Changing a minibinder against a PTS EIIB type-3 domain-containing protein

Target sequence: MKKIYLFCSAGMSTSMLAQEMQNVADAHGLPLEVKAYSHSKIGDIVEQLHPDCILLGPQVKYLYEETNRRFKETAPVAVIDASDYGMMNGEKVLKTAIKLIKSFKK

Starting binder sequence: SPMTIAEARAALRTWTAEERQHFLDNVGLVRDSLIRRNPNAGTRRARRRIRRELLPKALRVARKFRDWIRRQRAAQ

Structure prediction before any mutation:
Amino acid sequence: MKKIYLFCSAGMSTSMLAQEMQNVADAHGLPLEVKAYSHSKIGDIVEQLHPDCILLGPQVKYLYEETNRRFKETAPVAVIDASDYGMMNGEKVLKTAIKLIKSFKK
Amino acid sequence: SPMTIAEARAALRTWTAEERQHFLDNVGLVRDSLIRRNPNAGTRRARRRIRRELLPKALRVARKFRDWIRRQRAAQ
């Protein structure tokens, strides 16, 4: 079971996007867990739950450099494309996350 | 006839403030992304594309959000 966790300041919007991504994963029988957390909990959640992919909402793009520096050795870190977030395109965000997971340990 | 942001707000009149704010934030994200991706998009062309293509799509997403959040709140 691979873990794809989203972190943002806009809790309900990010939770809906995570649910859209989870729905897509479930529809394709993919063993993925997609959950959303507050951006303030990045350190605690990553250290305790060890996600396989760390996604930042576009509203917290400013956190990318620190988050990537801190956790790049354990999981890929990326900022969700603003238009994919804004349109709640769970399929595209999920495909991007899967690509990042697959290419991470090259 | 392209939809303006003012017309989209009028369509949302019966929605909660949170539901309306989600729509405005998401339209803003998509608009800003289109402008950044295309150097020519910060002009009359970008505004025309937003009115013609983006606002109806953004309203459909906003309705999904409205329905989703109302379901979440009703389950509590």

The site is largely hydrophobic. The target presents Met12, Ser13 and Met16 on one helical stretch and Ala82, Ser83, Tyr85, Gly86 and Met87 on another, with Ala10, Pro58 and Met88 in loops. At the start, binder helix 2 lies against the second stretch, while helix 3 covers the methionines. Binder Arg37 and Lys64 form salt bridges with target Asp81 and Glu20, respectively.

All structures and outcomes here are computer predictions, with nothing measured. Changes are always in the binder, and each mutant is compared with the parent, meaning the best design so far.

1. With T4S and I5V, computed binding goes down. Each change trims a methyl group, one in a loop and one in helix 1, and neither position holds a steady target contact before or after. Binder Leu29 loses touch with target Pro58, but the contacts don't show why. The parent stays.

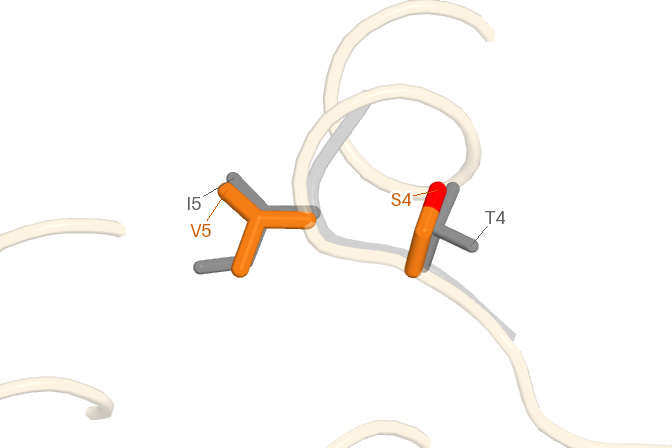
T4S and I5V, with old side chains gray and new ones orange; target residues, blue in these close-ups, are too distant to be drawn. Here and below, any dashes link polar atoms that lie close in one sampled model; the text goes by what most predictions agree on, which may be fewer bonds.

2. A58Y, V61P and R73L make the modelled interaction much weaker, leaving no reliable pose. All lie in helix 3, where Val61 rests on target Met87 and Met88, Ala58 grazes Met87 and Arg73 grazes target Met12. Proline may disrupt the helix and tyrosine may crowd the interface, but the effects can't be separated.

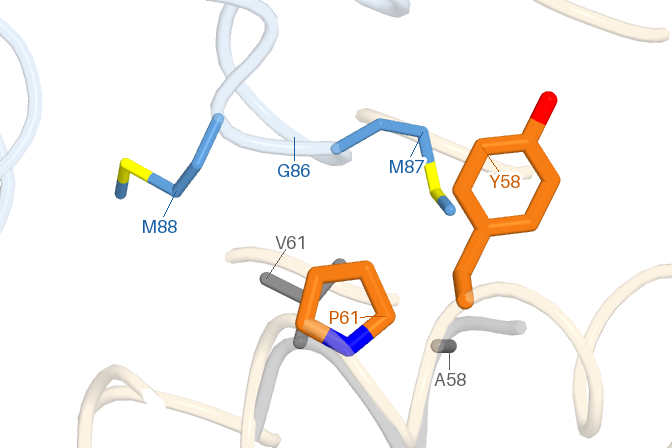
V61P and A58Y laid onto the parent's pose, beside target Gly86, Met87 and Met88.

3. The combination V30S, V61M and K64Y is predicted to be very harmful, and the mutant cannot be placed with confidence. In the parent, Val30 covers target Ser83, Gly86 and Met87. Serine offers less nonpolar surface there, methionine lengthens a neighboring contact residue, and tyrosine cannot keep Lys64's salt bridge to target Glu20. Any of these could contribute.

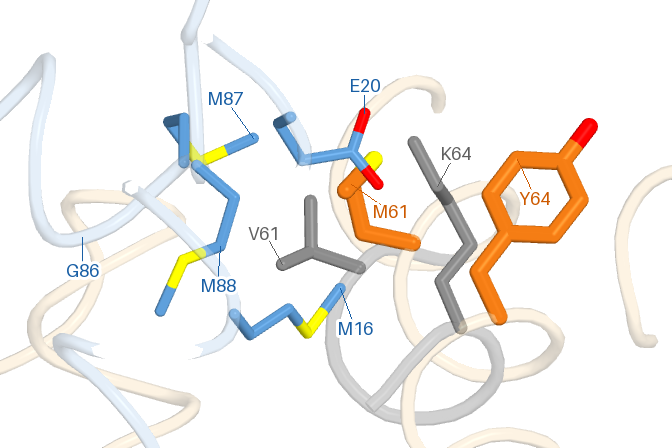
V61M and K64Y laid onto the parent's pose, with target Met16, Glu20, Met87 and Met88.

4. R36K with R37E leaves computed binding about level. In helix 2, Glu37 gives up the arginine's salt bridge to target Asp81. Lys36 picks it up, where Arg36 only brushed target Ala82, though it also sits near the like charge of target Lys92. Moving the bridge one residue along looks like an even trade, and the parent is retained.

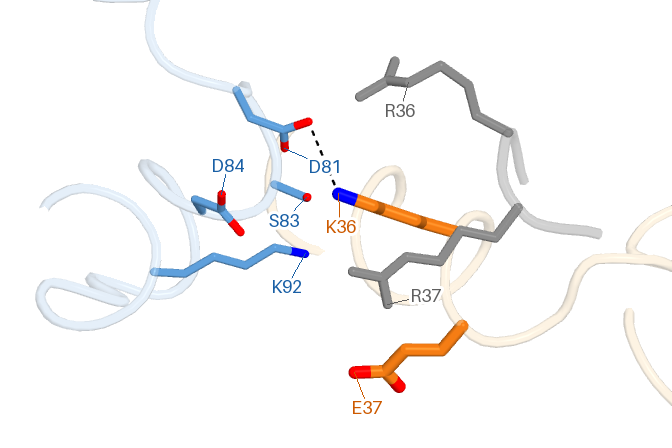
R36K and R37E, with the old binder laid onto the new pose, near target Asp81, Ser83, Asp84 and Lys92.

5. On making E18D, V30M and F65I, the modelled interface deteriorates sharply and no dependable pose emerges. Glu18 scarcely reaches target Met12, so the other two changes are likelier causes. Methionine may be too long for Val30's place against target Gly86 and Met87, and isoleucine lacks the broad ring that Phe65 lays on target Met12 and Met16.

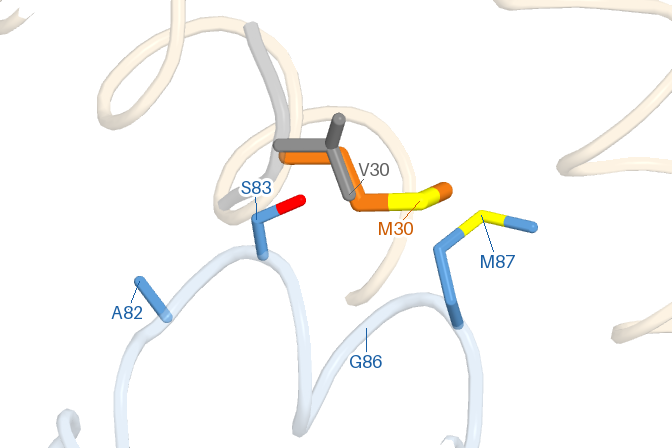
V30M beside target Ala82, Ser83, Gly86 and Met87.

6. With R36F and K57H, the modelled interface improves greatly. His57 rests on target Met87 as the lysine did, and Phe36 has no steady target contact. Elsewhere, binder Glu19 now meets target Met12, and binder His22 meets target Ala10 and Met12. Arg37's bridge to target Asp81 goes, as do Val61's contact with target Met88 and Trp68's with Met12. The binder may have settled differently, though the contacts don't reveal which change is responsible. Both carry forward into the new parent.

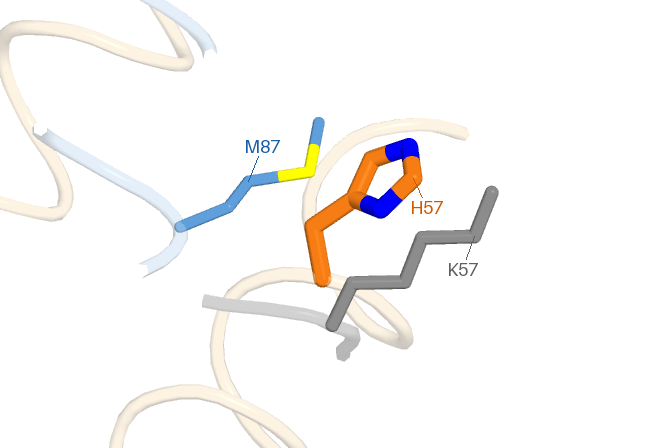
K57H next to target Met87.

7. R13A and P56R are predicted to be harmless, but bring no gain. These binder positions, in helices 1 and 3, make no lasting contact with the target in either form, which probably explains the tolerance. Binder Lys64 loses its packing on target Met88. Neither change is kept.

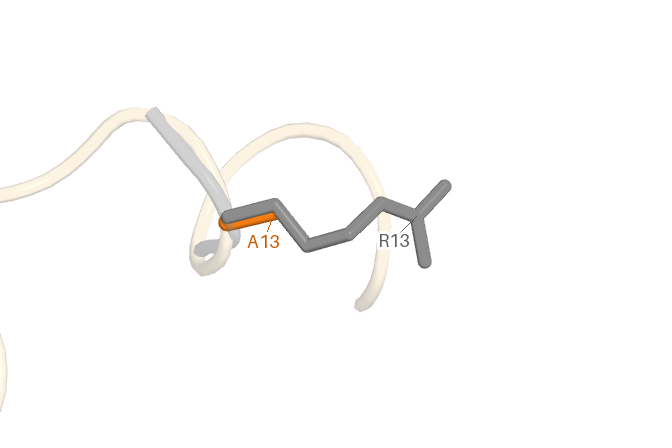
R13A, with no target residue near enough to draw.

8. Pairing V30S with V61I is computed to be strongly unfavorable. Ile61 still meets target Met87, like the valine. Ser30 also touches Met87 but loses Val30's contact with target Gly86, and a new hydrogen bond from binder Asn26 to the backbone of target Tyr85 doesn't compensate. Glycine leaves a flat surface that valine's methyl groups can cover, so the serine is the likelier culprit.

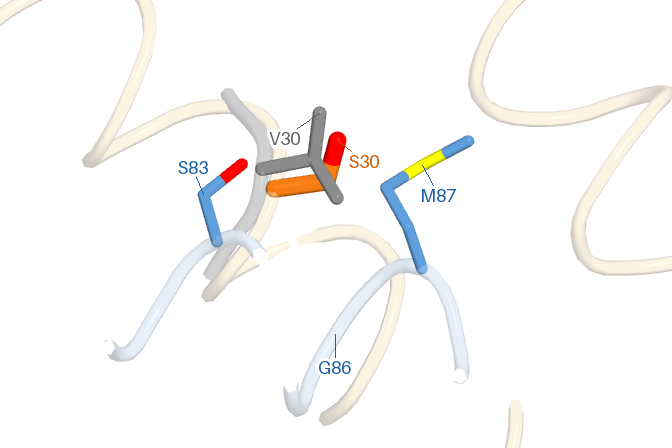
V30S beside target Ser83, Gly86 and Met87.

9. After N26V and K64L, computed binding falls steeply. In this parent, Asn26 hydrogen-bonds to target Ser13 and the backbone of target Gly86, while Lys64 bonds to the backbone of target Met87 and Met88. Val26 and Leu64 still pack against the target, but their side chains cannot make those bonds. Binder Arg60 gains a bond to Met87's backbone, apparently too little in return. Even a greasy site has polar atoms that need partners.

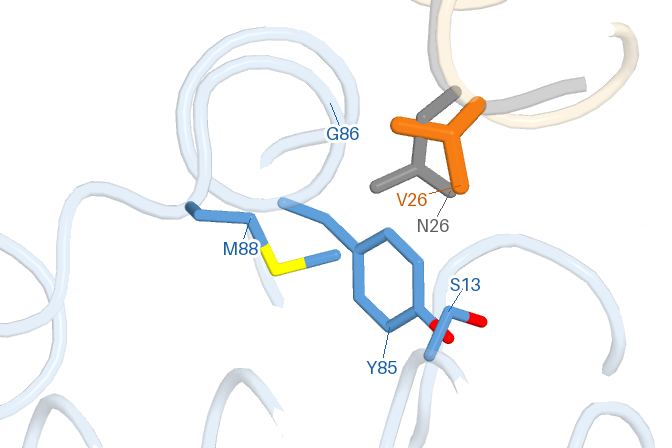
N26V with target Ser13, Tyr85, Gly86 and Met88.

10. V30T and K64R look conservative, yet the modelled interaction gets much weaker. Thr30 gains a hydrogen bond to the backbone of target Met87 but, like serine, loses contact with target Gly86. Arg64 leans on target Glu20 and bonds to the backbone of target Met88, giving up lysine's bond to Met87. Similar shape or charge seems insufficient at one or both positions.

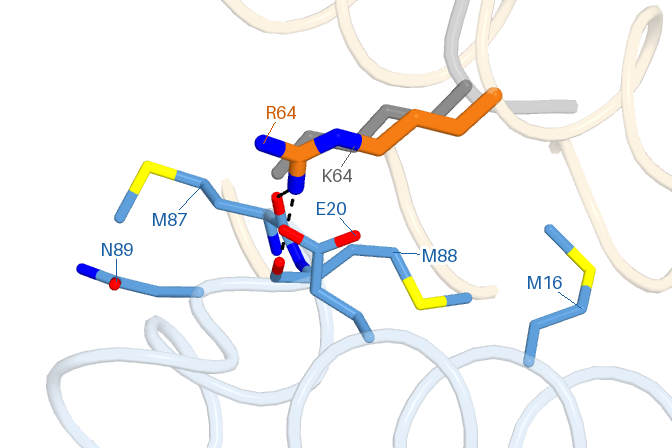
K64R among target Met16, Glu20, Met87, Met88 and Asn89.

11. H22D with N26I is predicted to do considerable harm. Asp22 hydrogen-bonds to target Ser13 and touches target Met12, but loses histidine's contact with target Ala10. Ile26 packs against target Ser13, Tyr85, Gly86 and Met88 at the expense of asparagine's hydrogen bonds, and binder Lys64 loses its bond to target Met87. Wider packing appears a poor substitute for those polar contacts, although the aspartate's charge may also cost something.

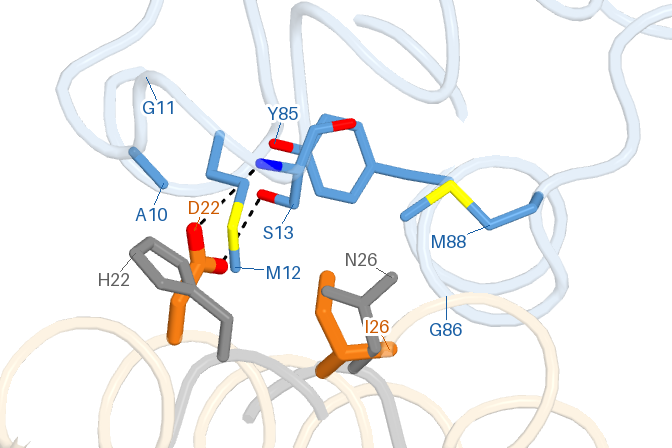
N26I and H22D with target Ala10, Met12, Ser13, Tyr85, Gly86 and Met88.

12. Computed binding drops heavily with E19H, L29V and K64R, and the model finds no convincing pose. In the parent, Glu19 lies on target Met12, and Leu29 spans target Ala82, Tyr85 and Gly86. Valine may be too short for that span, and arginine may again disturb Lys64's backbone bonds, but the blame can't be divided.

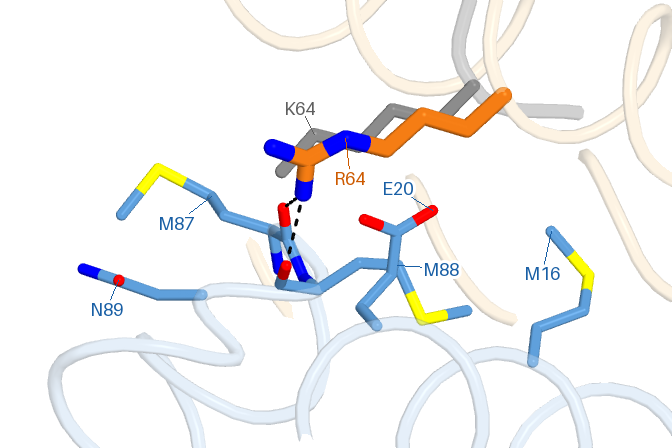
K64R near target Met16, Glu20, Met87 and Met88.

13. With K64Q and F65E in helix 3, the modelled interface deteriorates badly, and its geometry is uncertain. The parent's Phe65 sits among target Met12, Met16 and Met88, whose flexible, sulfur-containing side chains suit an aromatic ring. Glutamate would bring a charge into that nonpolar cluster, and glutamine lacks Lys64's reach and positive charge.

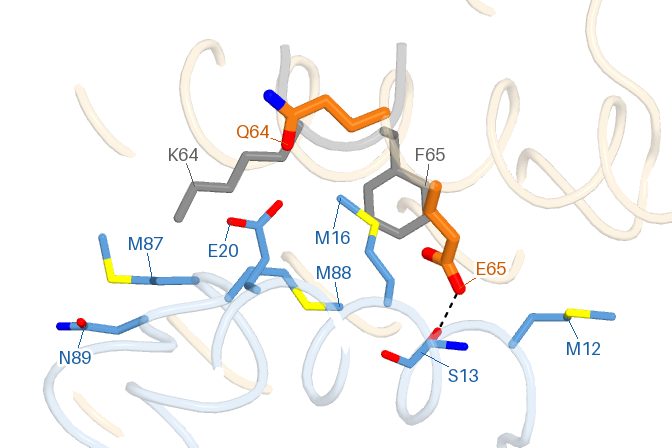
F65E and K64Q with target Met12, Met16, Glu20, Met87 and Met88.

14. L29K, K64E and F65Q together are computed to be highly unfavorable, again without a trustworthy pose. Two hydrophobic contact residues turn polar, one facing target Tyr85 and one facing the methionines. Glu64 also cannot donate the hydrogen bonds that lysine gives the target backbone, and might repel target Glu20. Each is a plausible liability.

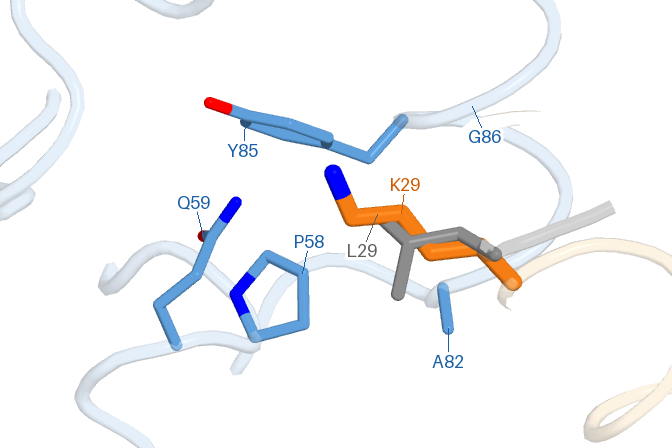
L29K beside target Pro58, Gln59, Ala82, Tyr85 and Gly86.

15. L12I, H22Q and D32G leave the modelled interaction essentially unchanged. Binder positions 12 and 32 have no steady target contacts either way. Gln22 loses histidine's contact with target Ala10, but keeps the packing on target Met12 and the hydrogen bond to target Ser13, and adds bonds to the backbone of both. A neutral polar group seems to suffice here. The parent stays.

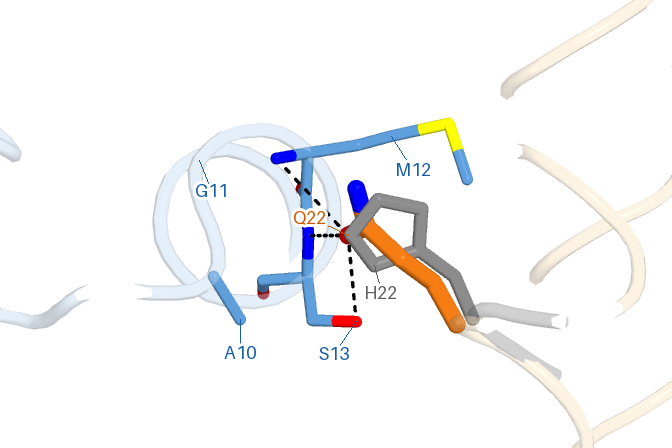
H22Q with target Ala10, Gly11, Met12 and Ser13.

16. The changes E19R and N26D send computed binding far down, with no secure placement of the binder. Arg19 reverses a charge beside target Met12. Asp26 keeps asparagine's shape but loses the amide's ability to donate a hydrogen bond, presumably needed at the backbone of target Gly86. That fits the results with valine and isoleucine, though position 26 is never changed alone in them.

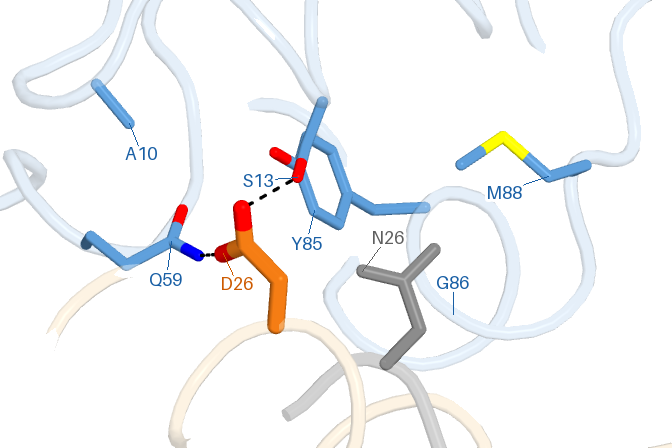
N26D with target Ala10, Ser13, Gln59, Tyr85, Gly86 and Met88.

17. With A46G, H57K and V61I, all in helix 3, the modelled interaction gets stronger. Position 46 has no steady target contact before or after, and the restored Lys57 lies on target Met87 as histidine did. Ile61 touches target Gly86 as well as Met87, and binder Arg60 now packs on Met87 too. Isoleucine's extra carbon may fill the space better, though its effect isn't isolated. This also points toward V30S as the problem in mutant 8. All three changes enter the new parent.

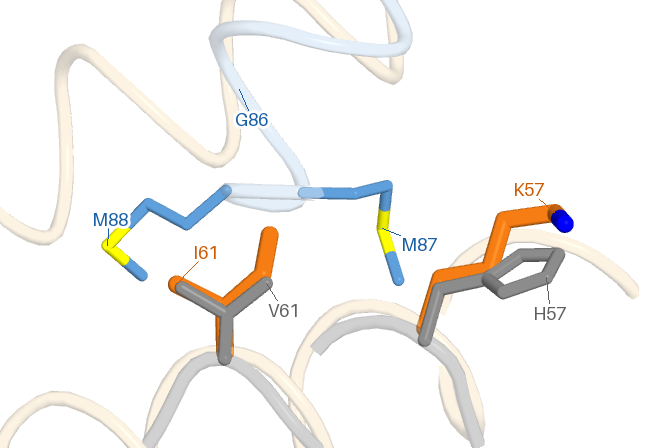
V61I and H57K beside target Gly86, Met87 and Met88.

18. H22F, N26Y and K64P are predicted to be severely harmful, and no credible pose results. Phenylalanine replaces a polar ring lying on target Ala10 and Met12, and tyrosine is probably too bulky for Asn26's place between target Ser13 and Gly86. Proline removes Lys64's hydrogen bonds and may distort helix 3. None is kept.

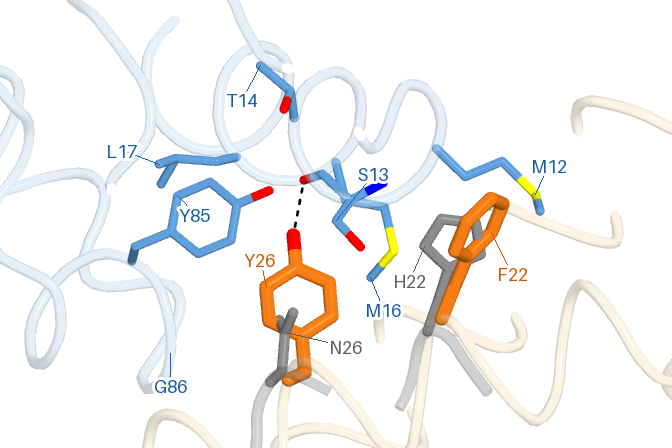
N26Y and H22F with target Met12, Ser13, Met16, Tyr85 and Gly86.

The best design overall is mutant 17: SPMTIAEARAALRTWTAEERQHFLDNVGLVRDSLIFRNPNAGTRRGRRRIRRELLPKALRIARKFRDWIRRQRAAQ

It differs from the start by R36F, A46G and V61I, and its computed binding is far stronger, with a confidently modelled interface. Since position 57 is lysine again, the overall gain does not require histidine there.

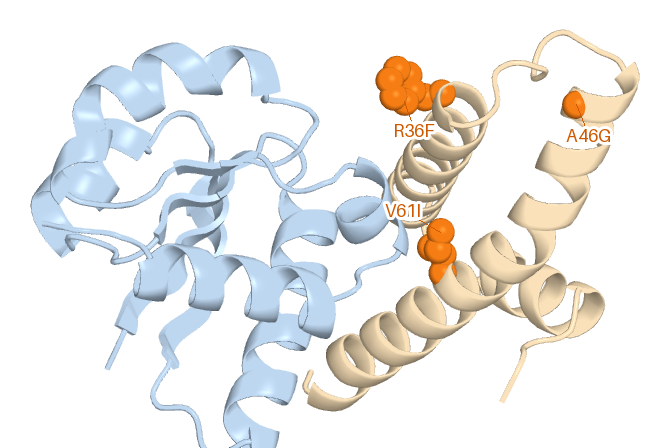
The final complex, with the target pale blue, the binder pale orange and side chains that differ from the start as orange spheres.

For this target, the predictions favor nonpolar cover over the methionines and Gly86, pinned by a few well-placed hydrogen bonds. On binder helix 2, that means Leu29 against target Pro58, Tyr85 and Gly86, and the compact Val30 against Gly86 and Met87. On helix 3, it means isoleucine or valine at 61 beside target Met87, aromatic Phe65 among target Met12, Met16 and Met88, and Trp68 and Ile69 on Met16 and Met12, respectively.

The favored polar anchors are binder Asn26, bonding to target Ser13 and the Gly86 backbone, and Lys64, bonding to the backbone of target Met87 and Met88. Binder position 22 accepts histidine or glutamine, and a salt bridge to target Asp81 appears dispensable. Phe36 is worth keeping, although no direct contact explains its role.

The predictions argue against polar residues at binder positions 29, 30 and 65, prolines in the contacting part of helix 3, and replacing Asn26 or Lys64, even with close relatives. Because every mutant combines changes, these preferences are inferred from recurring patterns.